A tyrosine near the start of a helix, followed by threonines and a methionine and with arginines in the surrounding structure, marked the binding site on this target, a CopY family transcriptional regulator from Actinomycetes. All structures and outcomes described here were computed, and none was tested by experiment.

The target sequence was: MRGFGDLEAVVMDLLWSAGAPRTVRHVYEDLREQRQVAYTTVMTVMDNLHRKGWLHRQLAGRAYLYEPVRSREVYSAELMGEALAASADRTATLMHFVERMAPEEARLLRDALVQTMSEREPAGPPAPACGTDDTPRP

The starting design, a 63-residue minibinder, was: DIELLRRLFNELYRAFYYFFDEFFNRNDDDFFDDDDDDDDIIALFELMYYIFRDIEDIIDRLA

The predicted pose of the binder on its target:
Amino acid sequence: MRGFGDLEAVVMDLLWSAGAPRTVRHVYEDLREQRQVAYTTVMTVMDNLHRKGWLHRQLAGRAYLYEPVRSREVYSAELMGEALAASADRTATLMHFVERMAPEEARLLRDALVQTMSEREPAGPPAPACGTDDTPRP
Amino acid sequence: DIELLRRLFNELYRAFYYFFDEFFNRNDDDFFDDDDDDDDIIALFELMYYIFRDIEDIIDRLA
């Protein structure tokens, strides 16, 4: 996963899949079934993810419970947006992405876009903000 | 003096990590299987670890 080290990515995936807050001990026990890992390594990774803003933690009794700040779907949407912003030609990038989609997924995307655009169009005056006050446009 | 503070902190952190590592090397299976008292000890080590991380960050920003 982009933006995460190898173990960080595994920990995030575990926490997203868990659907509930988890302690370092819970994550450690799951990880040791898959790979060799020290408890202190898992503790450090989860603390790093918290310091980076990826995890919320709250003290419950004697242990911290960690959970993702953002859903897997929100994270994935942010990655898609970053990839699109890095493109020199966003339209071409989107066309290639859509060409790879299954036909039924492309239809669902089209319907979602139509609905989203309809919900946004009746949003009052379209541009009262930056361009109308002091700055004449050339 | 920030160098002295850094050295003293590193020695303390190393001593803490040594005790923590020795505690876990007593056999992780026995440690986690014994009872809820081990959860209290683990919670204490985690809290101390987070405090040391915060102190380390402060020292690094001062240096």

Every substitution was made in the binder, and each mutant was built on the running best and compared with it.

When the binder took on D28→V, the predicted result was an improvement in binding. The starting design could not be placed reliably on the target, whereas the mutant could, with V28 in its first helix resting against target Y28. A small hydrocarbon probably suited that aromatic ring better than a carboxylate, which is costly to strip of water. The mutant became the running best.

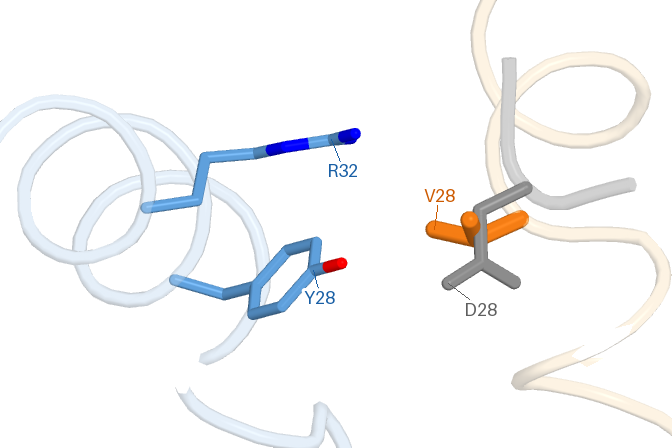
D28→V near target Y28 and R32, with the old side chain in gray, the new one in orange and target residues in blue. Only one of the repeated predictions is pictured each time, with dashes for its possible hydrogen bonds; the text goes by what most predictions agree on, which may be fewer bonds.

Introduced together, Y50→F and D57→N impaired predicted binding, and the pose became uncertain. In the binder's second helix, Y50 had lain against target D47, R57 and Y64 and hydrogen-bonded to target Y66, while D57 had formed a salt bridge with target R51. Losing either the hydroxyl or the charge could have been responsible.

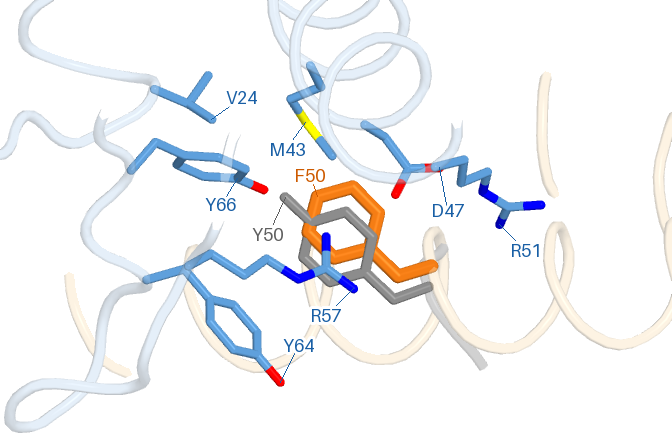
Y50→F among target V24, M43, D47, R51, R57, Y64 and Y66.

For F32→Y with D36→Q, the computed verdict was neutral. Binder F32 had contacted target R25, Y28 and Y39, and its backbone had hydrogen-bonded to that arginine, which the tyrosine only grazed. The glutamine lost the aspartate's faint contact with target R62, and binder E46 left target V24. The contacts did not explain why these losses cost so little, and the pair was not kept.

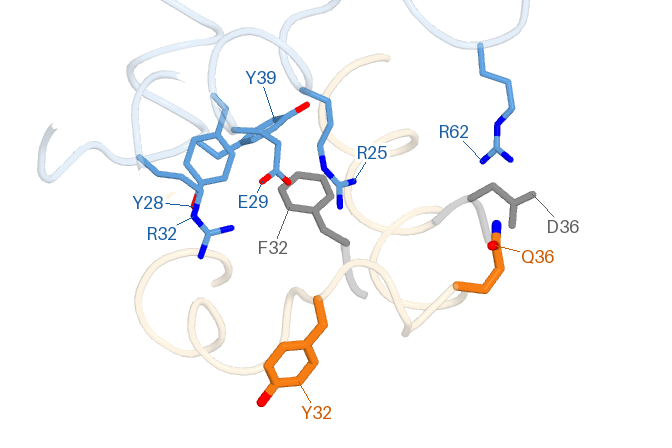
F32→Y and D36→Q with target R25, Y28, E29, R32, Y39 and R62.

In the mutant carrying Y50→R and D57→K, the modelled interaction was greatly weakened, and no reliable pose remained. Arginine replaced the ring that had lain beside target R57, and lysine replaced the acidic partner of target R51. Repulsion between positive charges was plausible at both places.

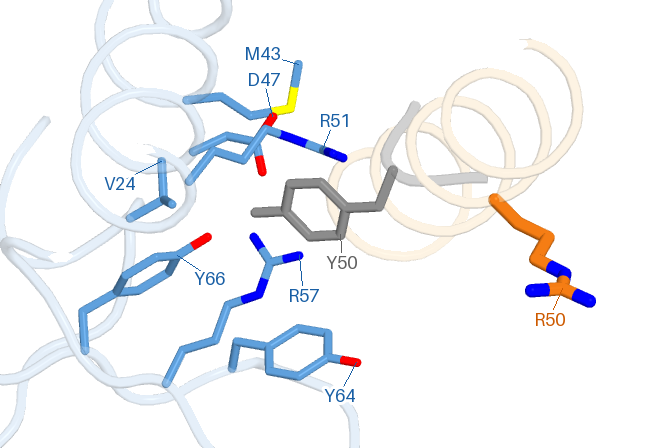
Y50→R, laid onto the earlier design's pose, near target M43, D47, R57, Y64 and Y66.

With D21→T and Y49→V, the predicted result was weaker binding and an ill-defined pose. Binder D21 had hydrogen-bonded to target T40, and binder Y49 had covered target M43, T44 and D47. Both replacements branch close to the backbone and may have been unable to reach the same partners.

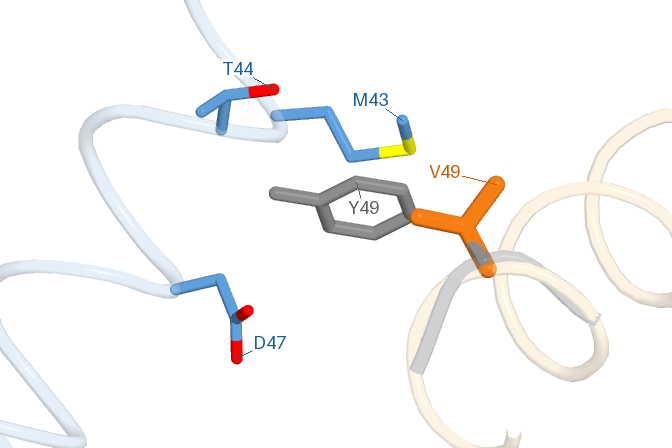
Y49→V beside target M43, T44 and D47.

Once introduced, F24→V and F31→Y improved predicted binding. The valine kept the phenylalanine's contact with target Y39, so a large ring appeared unnecessary there. Neither residue at binder position 31 engaged the target consistently, and binder D40 ceased to rest against target R62. The contacts offered no clear reason for the gain, but both substitutions were carried forward.

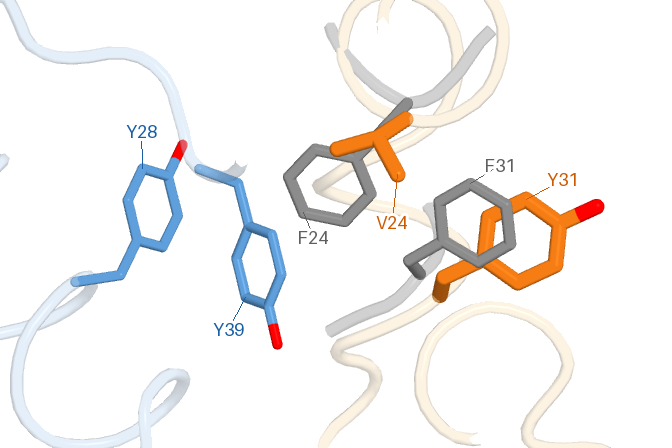
F24→V and F31→Y with target Y28 and Y39.

The computed verdict on Y17→A with D38→V was favorable. Binder Y17 had touched target T40 and T44, and the alanine retained only the former; binder position 38 stayed clear of the target. Binder D21 gained hydrogen bonds to the backbone of target Y39 and T40, while binder F20 moved from target M43 to Y39, displacing or replacing contacts from binder F32 and I42. Less bulk at position 17 may have let the first helix settle differently, although neither substitution was tested alone. This mutant became the running best.

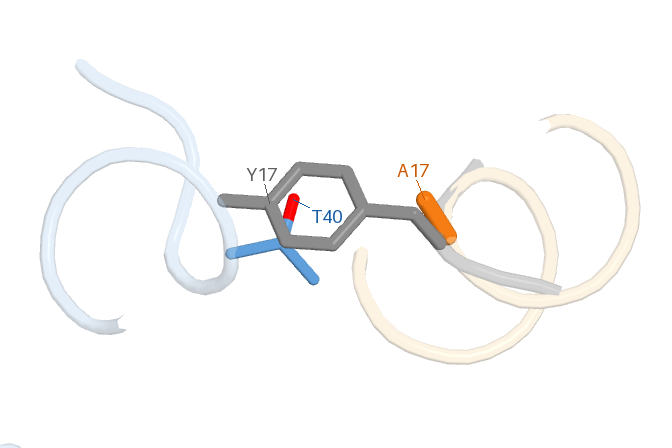
Y17→A beside target T40, with the old binder laid onto the new pose.

In the mutant with D29→S and D40→T, the predicted interaction was essentially preserved. The serine gave up a marginal contact with target R32, and the threonine exchanged a salt bridge to target R62 for a hydrogen bond. Binder V28 gained contact with target R25 as binder F32 lost target E29. A neutral polar partner seemed adequate for target R62, but the pair was not adopted.

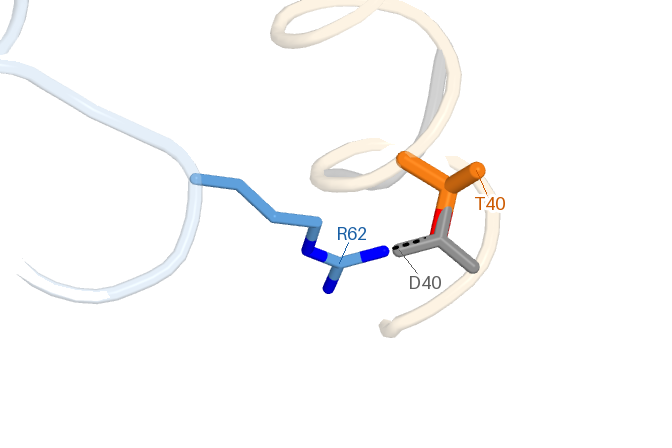
D40→T beside target R62.

When the binder took on D21→L and A43→Q, the predicted result was a large loss of binding, with no dependable placement. Leucine could not accept the hydrogen bonds that binder D21 had received from the backbone of target Y39 and T40. Such amides near the start of a helix are natural partners for a carboxylate. The glutamine, replacing an alanine against target R62, might also have contributed.

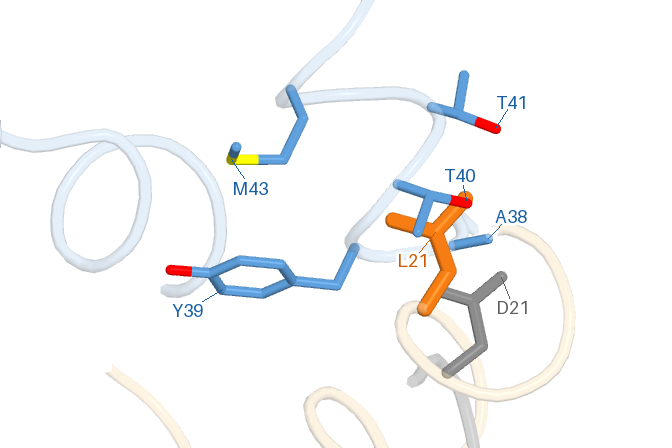
D21→L, laid onto the earlier design's pose, near target A38, Y39, T40, T41 and M43.

Y13→P and I42→M, introduced together, severely impaired modelled binding and left the pose unresolved. Binder Y13 had only brushed target T40 and T44, and binder I42 had only brushed target Y39. Such light contacts hardly explained the loss; disruption of the first helix by proline was a likelier cause.

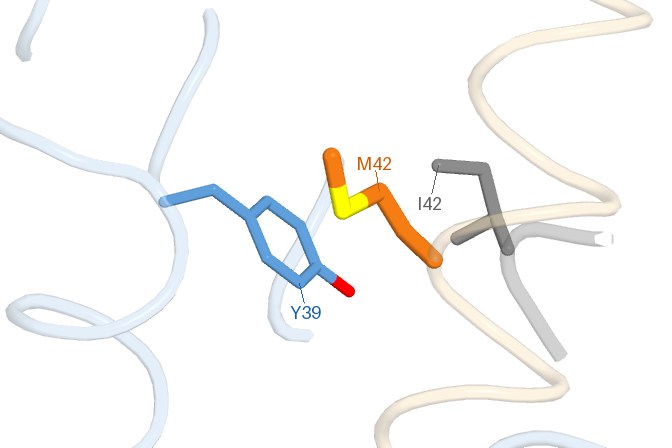
I42→M beside target Y39.

For D40→R with Y49→L, the computed verdict was strongly unfavorable, and the binder could no longer be placed with confidence. Arginine put a positive charge where binder D40 had paired with target R62. Leucine removed the ring that had lain over target M43 and T44, along with its hydrogen bonds to that threonine. Either change could have mattered.

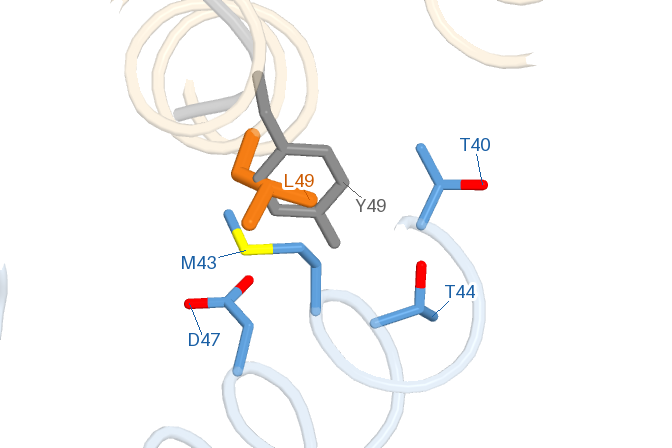
Y49→L, laid onto the earlier design's pose, near target T40, M43, T44 and D47.

In the F32→L mutant, the predicted interaction was greatly weakened and the pose became unreliable. Binder F32 had rested against target R25 and E29, and here the loss could be assigned to a single substitution. Since tyrosine had been tolerated in an earlier background, the position seemed to prefer a flat aromatic ring to a branched hydrocarbon.

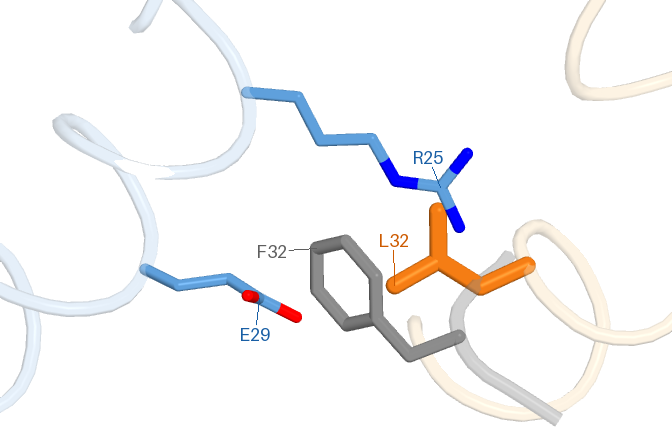
F32→L, laid onto the earlier design's pose, near target R25 and E29.

With D21→E and I42→N, the predicted result was a steep fall in binding and no well-defined complex. Glutamate kept the charge of binder D21 but added a carbon, perhaps spoiling its fit to the backbone of target Y39 and T40. Asparagine made a lightly contacting hydrophobic position polar, which could also have disturbed the binder's own fold.

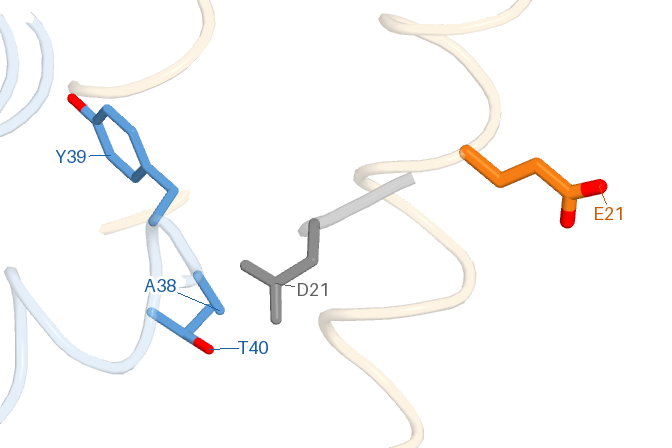
D21→E, laid onto the earlier design's pose, near target A38, Y39 and T40.

Introducing V28→W with Y49→S sharply impaired predicted binding, leaving the binder's position in doubt. Tryptophan may have crowded the spot where binder V28 now met target R32. Serine kept a hydroxyl but lacked the reach and surface with which binder Y49 had covered target M43 and T44.

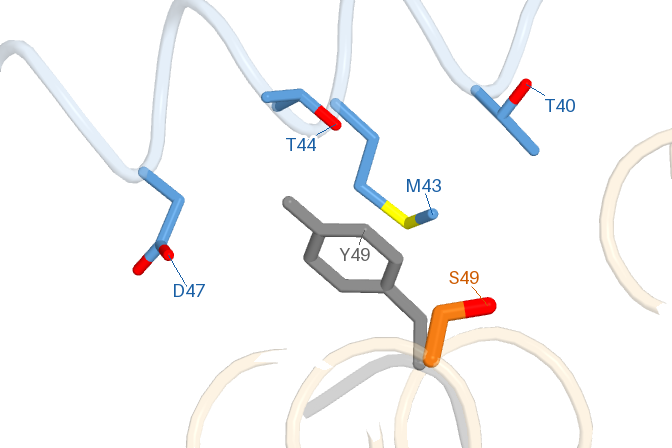
Y49→S near target T40, M43, T44 and D47.

The modelled verdict on D40→Y with E46→K was strongly unfavorable, with no trustworthy pose. Tyrosine removed the binder's salt bridge to target R62. Binder E46 had lain against target Y39 and M43 and hydrogen-bonded to that tyrosine; lysine could not accept such a bond and brought positive charge to an arginine-rich surface. The effects could not be separated.

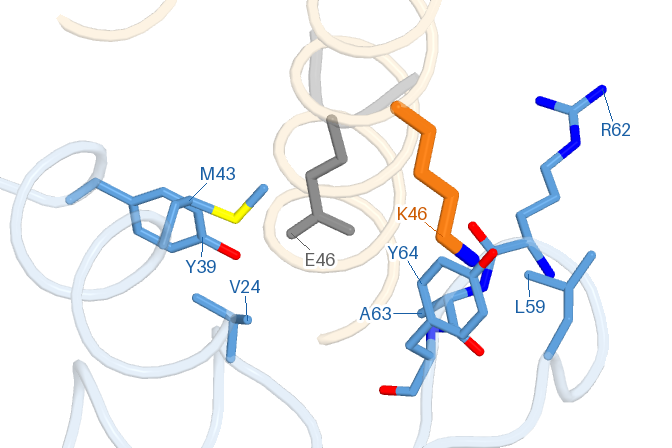
E46→K, laid onto the earlier design's pose, near target V24, Y39, M43, R62 and Y64.

In the mutant bearing F32→Y and R53→Y, the predicted interaction was much weaker. Binder R53 had formed a salt bridge with target D47 and a hydrogen bond with target N48, despite lying near the like charge of target R51. Its replacement contacted and hydrogen-bonded to R51 alone. Binder Y32 lost touch with the target, and binder Y49 lost its bond to the backbone of target T44, although binder F20 regained target M43. The earlier tolerance of F32→Y pointed toward position 53, but the background had since changed.

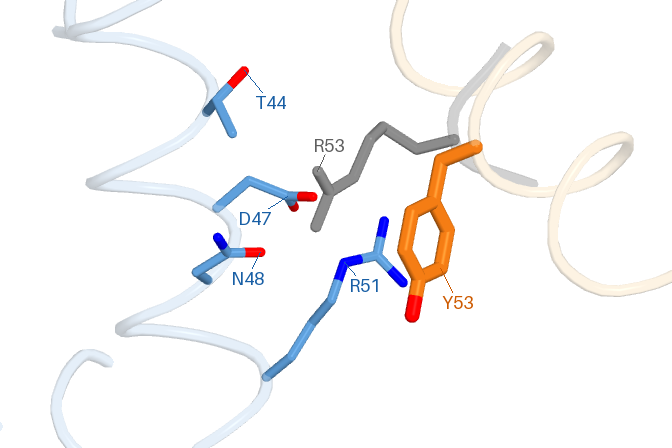
R53→Y among target T44, D47, N48 and R51.

When the binder took on A43→Y and Y49→F, the predicted result was improved binding. The new tyrosine offered target R62 a broader surface than alanine had. The phenylalanine stayed against target M43 and T44 without the former hydrogen bonds, suggesting that the ring mattered more than the hydroxyl. Binder F20 gained target M43, while binder D39 lost a salt bridge to target R25. Neither substitution could be credited alone, and both entered the running best.

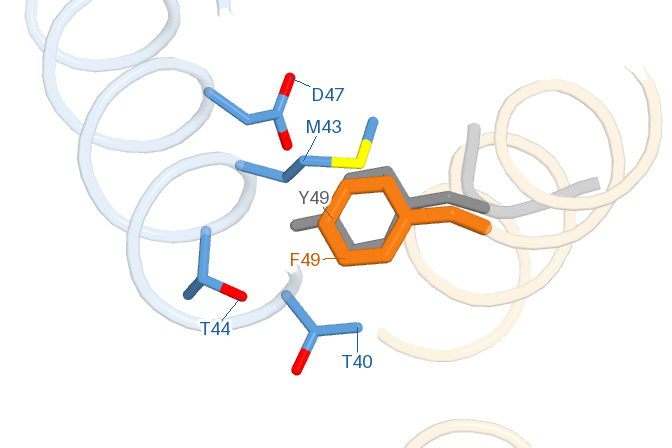
Y49→F near target T40, M43, T44 and D47.

Once introduced, E22→R and D36→E impaired predicted binding. Neither binder position made lasting contact with the target before or after, so the interface did not account for the loss. The pair was set aside.

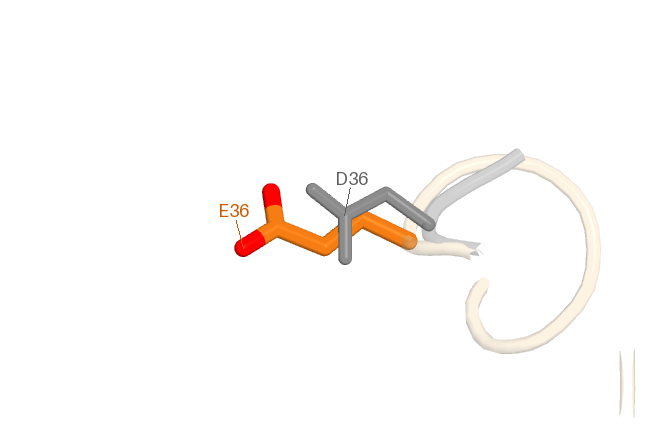
D36→E, with no target residue close enough to be drawn.

For F19→T with D34→G, the computed verdict was neutral. Binder position 19 remained out of contact, while glycine in the binder's loop removed a salt bridge to target R25. That bridge appeared dispensable in this setting, and the running best was unchanged.

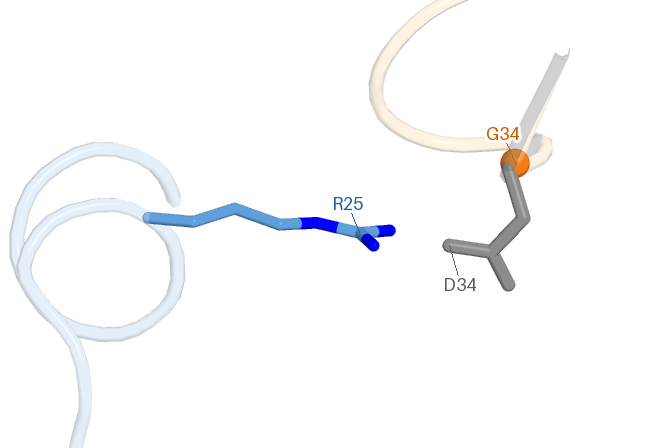
D34→G beside target R25.

The best design overall therefore carried Y17→A, F24→V, D28→V, F31→Y, D38→V, A43→Y and Y49→F. It was predicted to bind far better than the starting design, through a confidently modelled interface.

Its sequence was: DIELLRRLFNELYRAFAYFFDEFVNRNVDDYFDDDDDVDDIIYLFELMFYIFRDIEDIIDRLA

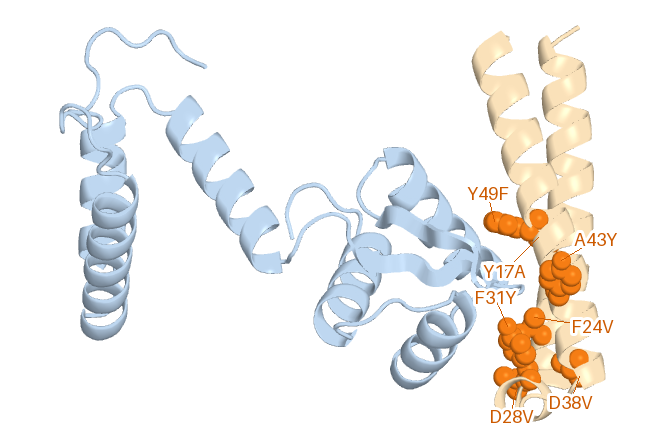
The final complex, with the target in pale blue, the binder in pale orange and side chains that differ from the start as orange spheres.

The predictions favored a binder that surrounded target Y39, T40, M43 and T44 with hydrophobic groups and well-placed hydrogen bonds. On the binder's first helix, this meant an aspartate at 21 for the backbone of target Y39 and T40, a ring at 20, and small nonpolar residues at 17, 24 and 28. It also meant phenylalanine at 32, near target R25, Y28 and E29, with binder Y31 reaching target R25 and Y39 in the final model. On the second helix, they favored rings at 43 against target R62, at 49 over target M43 and T44, and at 50 against target Y64, with a hydroxyl for target Y66.

The preferred charges complemented the target's: binder R53 for target D47, binder D54 and D57 for target R51, binder E46 as a hydrogen-bond partner for target Y39, and aspartate or a small polar residue at binder position 40 for target R62. The predictions argued against leucine at binder position 32. Less certainly, because the substitutions came in pairs, they argued against replacing binder D21 or R53, removing the ring at 49, adding great bulk at 28, putting proline in the first helix, and placing positive charges opposite the target's arginines.